Engineer: The target is a carboxypeptidase regulatory-like domain-containing protein from Planctomycetia: MRIPKSLLLLTTVLLCGCGSDYTPQAEIFKTVSASGVLTFKGKPLSGFIVTLHPTGEQRTASGTTDAEGRFTLGTNAPGDGAVAGNHKVSVIWQPPEDDGLGSTVEDPKKMPKPPLEIPAKYASPDTSGITLEIPESGSSELKLDLN

The starting design is a 68-residue minibinder: SIRRLERRWDRYYRQIERYMKKYPKPLKPYRRALQPLPKNVDEEQIRIYLREIKQLYLRIMVKLKAAQ

Backbone model:
């Protein structure tokens, strides 16, 4: 039997003239549709980055919430979804001036504050206490209710 | 333009390096997450890496603010 018809592993092809100096291209992961709504104490959180961290060695999925707290996750490209399976969740406010060359803050105490603050524990997958399972069929009704 | 995206990536990378030197104890768990930009990346790939390093930067900022 040759190669499976519908399962193709992305193999980095090294066109080598001198050896192993090439850096492999970023791996492309199979994703499924993933979108939902983010709230804090019943109120939509707008302008927050929702990130799903898979339990395996796969790329995270992320998306920024709109005015109604809706998010659409992307892994390889914006909006293309998340890998299926179990994920830990983190939620971080995205400051509005993040483009251009001067978008970093040198003093952490001078970082702009969000209009609605949430507990700092939500900023890390290891401290948020939130998990999501993404079904292989995808989901458009993910609910993230923070307290 | 790839060069503009690379400069944005580098700005996050350098700022994270400065934080790790200034605040080594609270940021010790984050050291392995800071990875160099692979060479010969195309525009779609560098947008992935830029998103990832920006999220690392923001996580570090929340961590440092909470340590006060």
């Amino acid at each position: 039997m040759r190669i499976p018809k519908s399962l193709l592993l992305l193999t980095t092809v090294l066109l080598c003239g001198c050896g192993s100096d090439y850096t492999p291209q970023a791996e492309i992961f199979k994703t499924v549709s993933a979108s939902g709504v983010l709230t804090f104490k019943g109120k939509p959180l707008s302008g927050f980055i929702v990130t799903l961290h898979p339990t395996g060695e796969q790329r995270t999925a992320s998306g920024t919430t709109d005015a109604e707290g809706r998010f659409t996750l992307g892994t390889n490209a914006p909006g293309d979804g998340a890998v299926a399976g179990n994920h830990k969740v983190s939620v971080i406010w995205q400051p509005p001036e993040d483009d251009g060359l001067g978008s970093t803050v040198e003093d952490p105490k001078k970082m702009p504050k969000p209009p609605l603050e949430i507990p700092a524990k939500y900023a890390s997958p290891d401290t948020s206490g939130i998990t999501l399972e993404i079904p292989e069929s995808g989901s458009s009704e993910l609910k993230l209710d923070l307290n | 333009s790839i060069r503009r995206l690379e400069r944005r990536w580098d700005r996050y990378y350098r700022q994270i390096e400065r934080y790790m030197k200034k605040y080594p104890k609270p940021l010790k768990p984050y050291r392995r997450a800071l990875q160099p930009l692979p060479k010969n990346v195309d525009e779609e790939q560098i947008r992935i890496y830029l998103r990832e390093i920006k999220q690392l930067y923001l996580r570090i900022m929340v961590k440092l603010k909470a340590a006060q």

How does it sit?

Analyst: Binder helix 3 runs across the target's strands, with Gln55 hydrogen-bonding to target Thr51 and Ser62, Leu58 resting on target Ile92 and Pro95, and Glu52 pairing with target Arg59. Helix 1 lies along the target stretch from Leu101 to Pro108. All structures and binding outcomes here are computed, not measured.

Engineer: Is Ile48Thr/Val62Leu a gain, a loss or neutral for binding?

Analyst: A large predicted loss. Both sit in helix 3. The smaller Thr48 still touches target Asn76 but no longer Arg59, while Leu62 leaves target Ala120 and Ala123 for Met111. Polar links to target Thr75, Gln94 and Glu106 also disappear. Either mutation could be responsible.

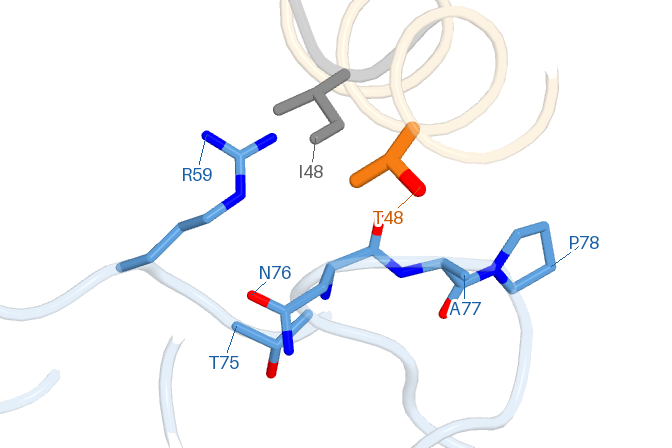
Ile48Thr near target Arg59 and Asn76, with the old side chain gray, the new one orange and target residues blue. Only one of the repeated predictions is pictured each time, with dashes for its possible hydrogen bonds; the discussion ignores those that don't recur across predictions.

Engineer: Does Leu58Tyr/Ala66Lys cost us any binding?

Analyst: Yes, the predicted cost is heavy. Tyr58 trades target Ile92 for Gln94 and Met111, and binder Lys54 loses its hydrogen bond to that Gln94. Position 66 only grazes the target either way, so I suspect the ring fits poorly.

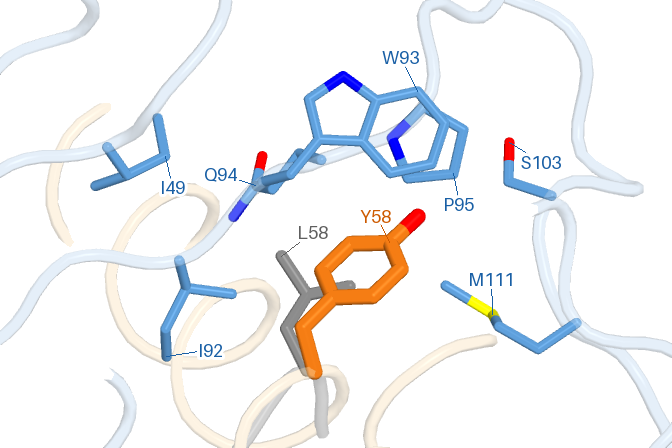
Leu58Tyr among target Ile92, Gln94, Pro95 and Met111.

Engineer: Does Tyr19Phe/Lys39Arg make the binder stick better?

Analyst: No, predicted binding stays about level. Without the hydroxyl, Phe19 in helix 1 cannot hydrogen-bond to the backbone of target Val105, but it still lies against target Glu106 and Pro108. Loop residue 39 loses its backbone bond to target Thr23. Neither bond looks essential.

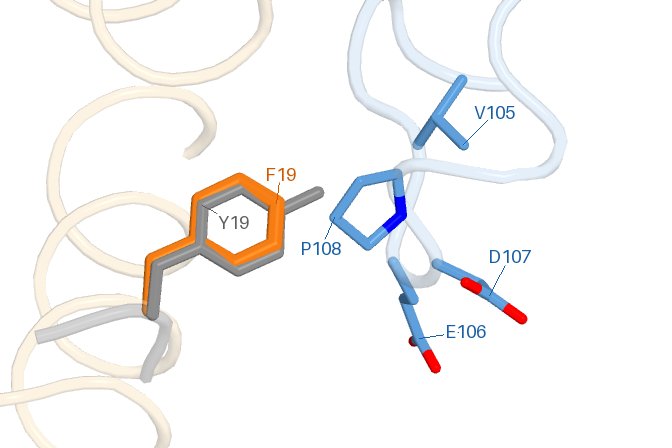
Tyr19Phe beside target Val105, Glu106 and Pro108.

Engineer: Tell me whether Met61Phe/Gln68Glu affects binding.

Analyst: It seems to: modelled binding weakens sharply. In helix 3, Phe61 keeps target Pro108 and Met111 but loses Val105, and the terminal Glu68 lets go of target Lys109. A rigid ring may fit worse than flexible methionine, though the mutations aren't separated.

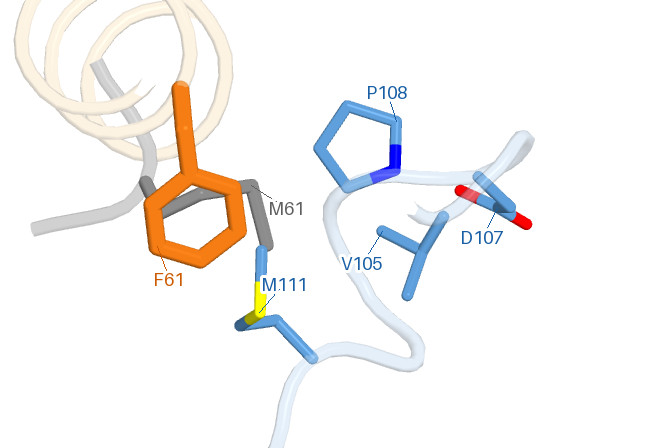
Met61Phe near target Val105, Pro108 and Met111.

Engineer: Is Gln35Arg/Gln55Ile bad news for binding?

Analyst: No, the prediction is good news, and this design becomes the incumbent. Ile55 exchanges hydrogen bonds to target Thr51 and Ser62 for nonpolar contact with target Ile49 and Ile92, while binder Arg51 picks up Ser62. Loop position 35 has no lasting contact before or after, so covering those isoleucines is the likelier explanation.

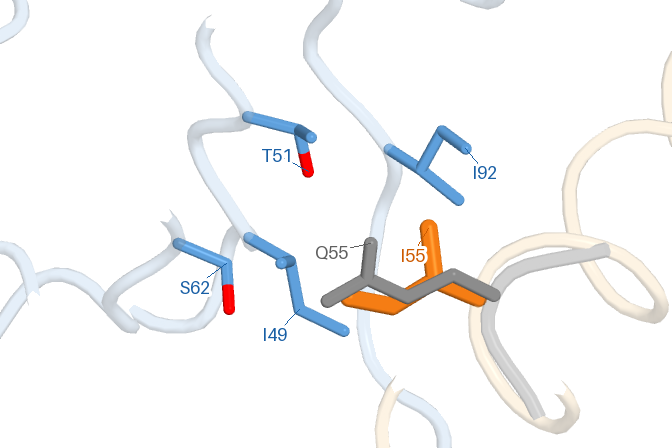
Gln55Ile among target Ile49, Thr51, Ser62 and Ile92.

Engineer: Is complex formation favoured or disfavoured by Arg8Tyr/Tyr49Ser?

Analyst: Neither, in the model, so the incumbent stays. Tyr8 gives helix 1 a hydrogen bond to target Asp99 and contact with target Leu101. Ser49 in helix 3 gives up a faint touch on target Arg59. The added contacts bring no evident net benefit.

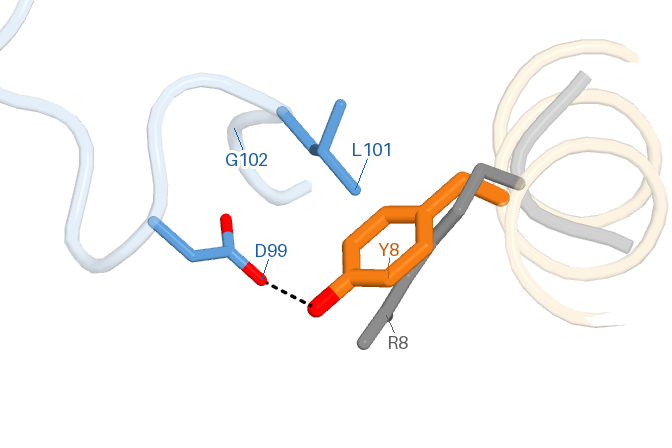
Arg8Tyr beside target Asp99 and Leu101.

Engineer: How would you label Lys39Pro/Glu52Arg?

Analyst: A predicted loss. Glu52's salt bridge with target Arg59 gives way to two positive charges side by side, and repulsion is the plausible cause. Pro39 sheds only a marginal contact with target Gln25.

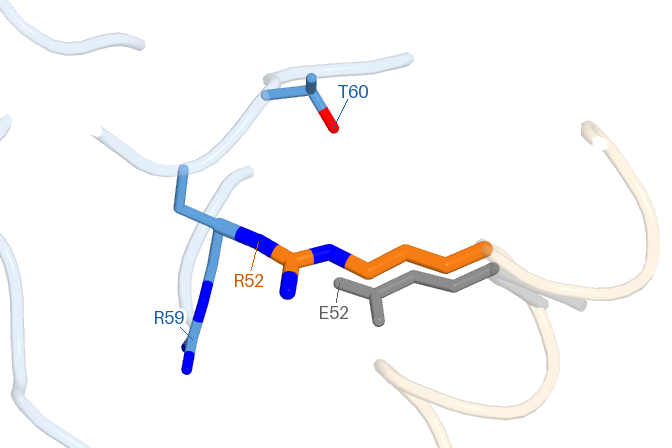
Glu52Arg next to target Arg59 and Thr60.

Engineer: Do we give up any binding with Lys39Leu/Leu58Tyr?

Analyst: Yes, a great deal, by prediction. Leu39 settles on target Thr23. Tyr58 keeps target Ile92 and Pro95 and adds Gln94 and Met111, but binder Arg59 loses target Pro125. Tyr58 has now fared badly with different partners, suggesting that touching more residues doesn't mean fitting better.

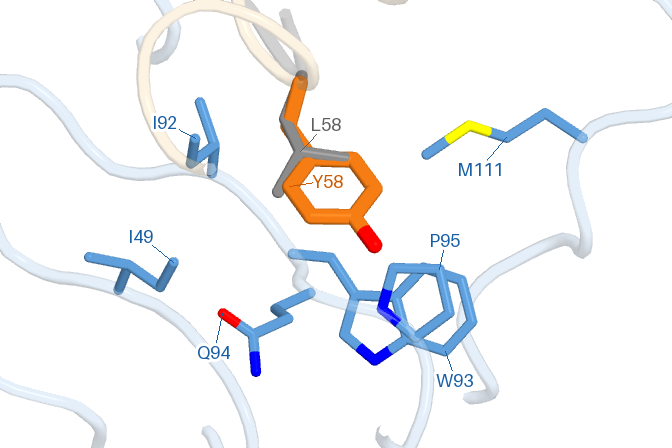
Leu58Tyr against target Ile92, Gln94, Pro95 and Met111.

Engineer: Does Leu58Phe/Val62Tyr tighten binding?

Analyst: No, computed binding is much worse. Phe58 reaches the same residues as the tyrosine, so the hydroxyl probably isn't the problem. Tyr62 swaps target Ala120 for Ile92, which Phe58 also touches, so the rings may crowd each other. Binder Arg51 loses its bond to target Ser62.

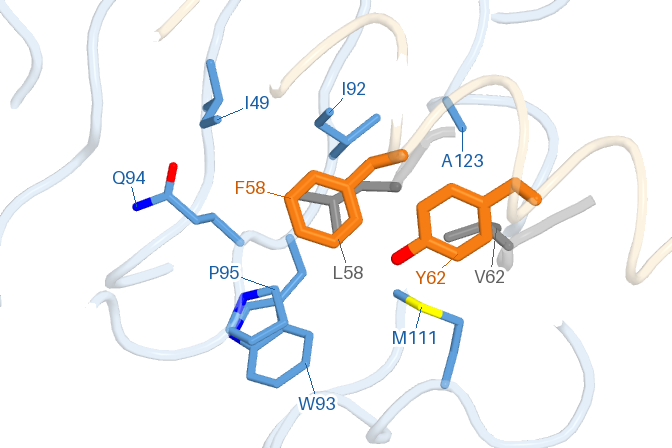
Leu58Phe and Val62Tyr around target Ile92, Pro95 and Ala123.

Engineer: Does Ile48Met/Arg51Gln have any effect on binding?

Analyst: It appears to: predicted binding improves, making this the new incumbent. Ile48 touches just target Asn76, whereas the longer, unbranched Met48 lies along the target loop from Gly74 to Pro78. Binder Glu44 and Arg47 meet that loop too. Gln51 gives up hydrogen bonds to target Ser62 and Thr64. The broader packing may outweigh them, though neither mutation appears alone.

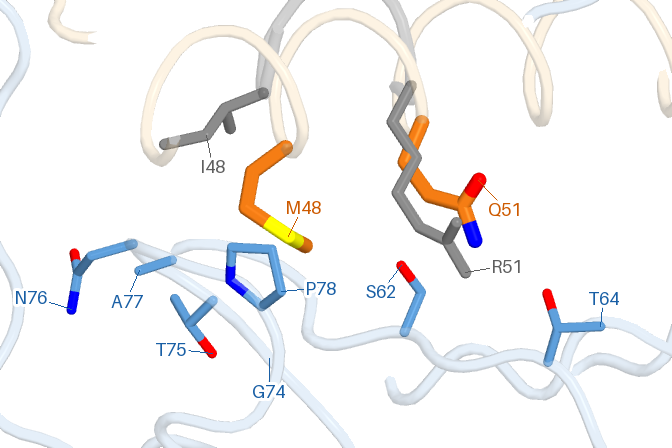
Ile48Met and Arg51Gln by target Ser62, Thr64 and the Gly74 to Pro78 loop.

Engineer: Is Lys54Tyr/Met61Ser bad news?

Analyst: Yes, the prediction is far worse, and the model cannot place the binder reliably. In the incumbent, Lys54 hydrogen-bonds to target Gln94 and pairs with target Glu97, while Met61 covers target Pro108 and Met111. Removing both the charge and the nonpolar cover may be too much, but there are no trustworthy new contacts to check.

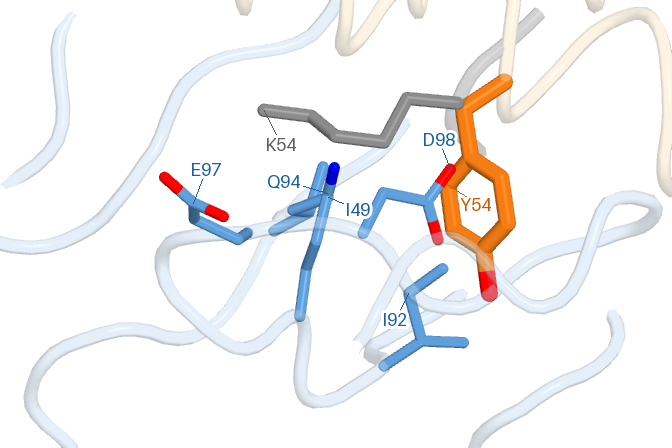
Lys54Tyr near target Gln94 and Glu97.

Engineer: Does Arg47Met/Met61Ala favour or disfavour the complex?

Analyst: Neither; computed binding holds, and the incumbent stays. Met47 rests on target Pro78 as arginine does. Ala61 keeps target Met111 and loses Pro108. A small side chain is apparently tolerated at 61, so the previous collapse may owe more to Tyr54 or to serine's polarity.

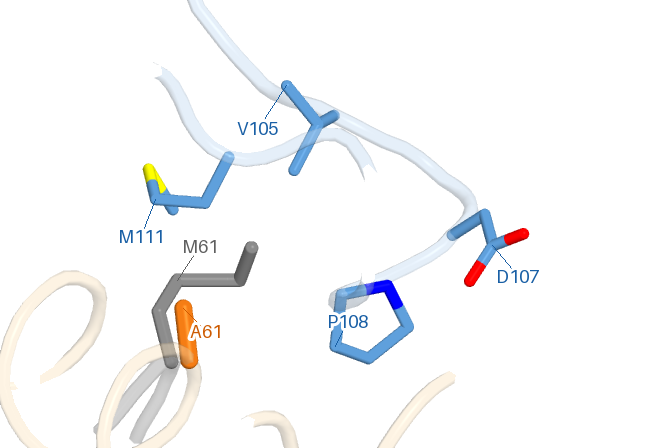
Met61Ala near target Pro108 and Met111.

Engineer: Gain, loss or neutral for Glu44Gly/Val62Tyr?

Analyst: Predicted neutral. Gly44 loosens helix 3's contact with target Ala77 and Pro78. Tyr62 moves from target Ala123 to Trp93, Pro95 and Met111, hydrogen-bonding to the backbone of target Pro112. With Leu58 in place, there seems to be room for this ring.

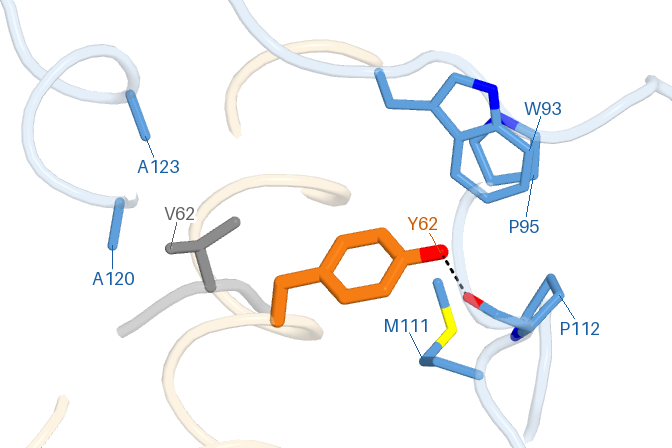
Val62Tyr among target Trp93, Pro95, Met111 and Pro112.

Engineer: Is there a binding cost to Tyr19Phe/Lys65Gln?

Analyst: None is predicted, and no gain either. Phe19 again keeps its packing while dropping hydrogen bonds to the target backbone. Late in helix 3, Gln65 replaces a glancing contact with target Lys113 with a bond to the backbone of target Pro108.

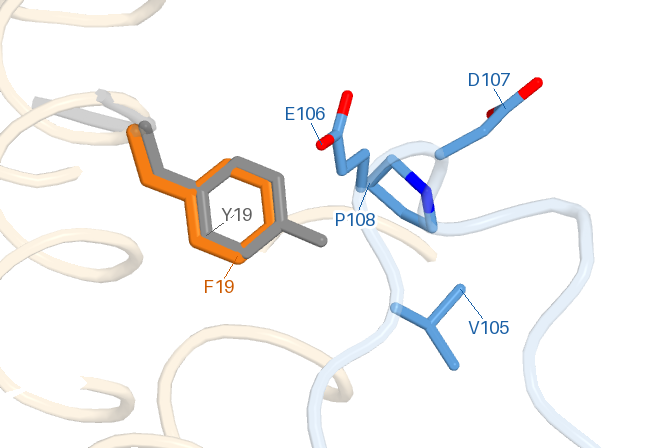
Tyr19Phe alongside target Val105 to Pro108.

Engineer: Would Val62Tyr/Lys65Gln make it stick better?

Analyst: No, modelled binding stays roughly where it is. Tyr62 bonds to the backbone of target Pro112, and Gln65 to that of target Pro108 and Met111. Binder Tyr19 meanwhile loses its bond to target Val105 and its packing on Glu106, which may offset the additions.

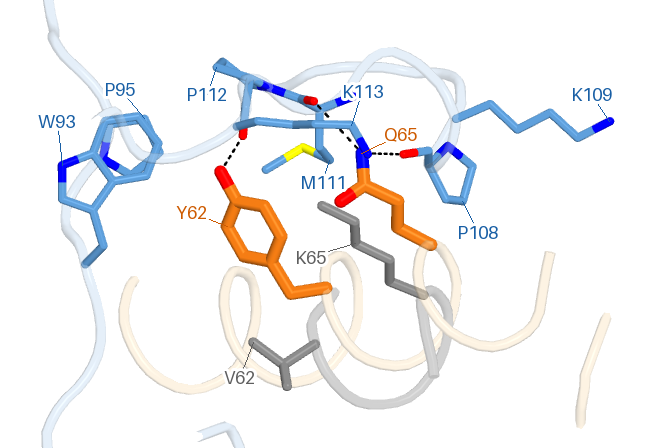
Val62Tyr and Lys65Gln near target Trp93, Pro108, Met111 and Pro112.

Engineer: Tell me whether Gln45Ser/Leu58Trp changes binding.

Analyst: It seems to: predicted binding weakens. Ser45 sheds only faint contacts with target Ala26 and Ile28. Trp58 retains target Ile92 and Pro95 and extends to Met111 and Pro112, while binder Tyr57 loses that Met111. The drop is milder than with the other rings at 58, but again suggests a site suited to leucine.

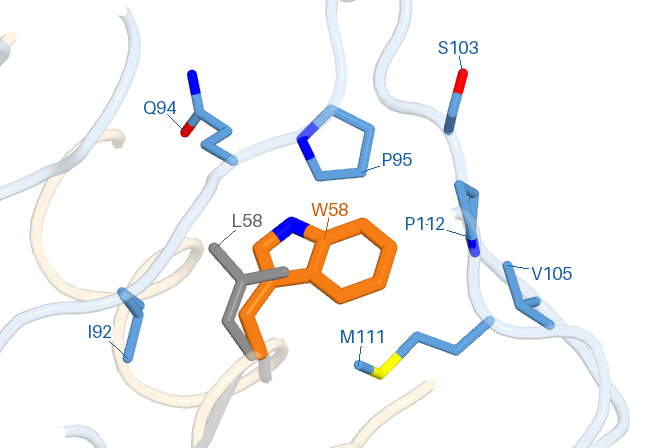
Leu58Trp among target Ile92, Pro95, Met111 and Pro112.

Engineer: Is Ala33Arg/Val62Tyr bad news for the binder?

Analyst: Neither good nor bad, by prediction. Position 33 in helix 2 stays clear of the target. Tyr62 keeps target Ala123 and adds Ile92, an orientation unlike its Pro112-bonded one, with no evident benefit.

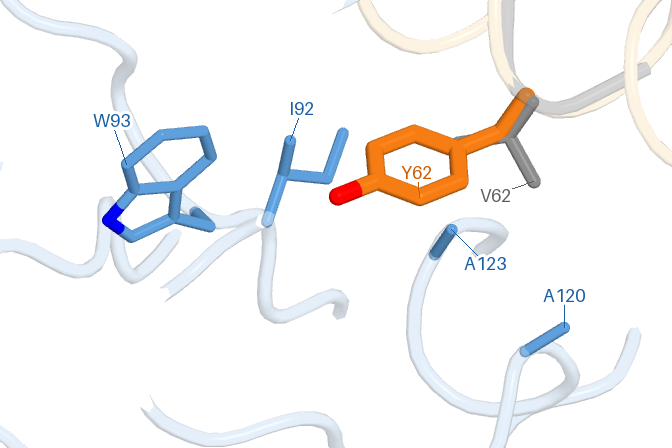
Val62Tyr near target Ile92 and Ala123.

Engineer: Which design comes out best overall?

Analyst: The incumbent carrying Gln35Arg/Ile48Met/Arg51Gln/Gln55Ile. It is predicted to bind far better than the start, with a confidently modelled interface.

Its sequence is: SIRRLERRWDRYYRQIERYMKKYPKPLKPYRRALRPLPKNVDEEQIRMYLQEIKILYLRIMVKLKAAQ

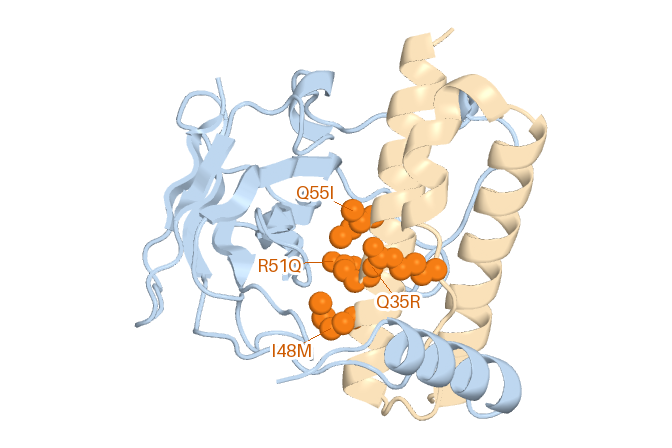
The final complex, with the target pale blue, the binder pale orange and side chains that differ from the start as orange spheres.

Engineer: What does this target want from a binder?

Analyst: The predictions favor nonpolar, nonaromatic side chains at the core of helix 3: Met48 along the target's Gly74 to Pro78 loop, Ile55 on target Ile49, and Leu58 on target Ile92 and Pro95. They favor keeping complementary charges nearby, with Glu52 facing target Arg59 and Lys54 facing target Glu97. Binder Tyr19 and Tyr57 hold the target stretch around Val105, although phenylalanine also serves at 19. Position 61 accepts methionine or alanine, and 62 accepts valine or, beside Leu58, tyrosine.

They argue against rings at 58 and a positive charge at 52, and cast doubt on Thr48, Tyr54, Leu62, and phenylalanine or serine at 61. Because the mutations come in pairs, these assignments are inferences. Overall, well-fitted nonpolar packing looks more valuable here than extra hydrogen bonds at the edges.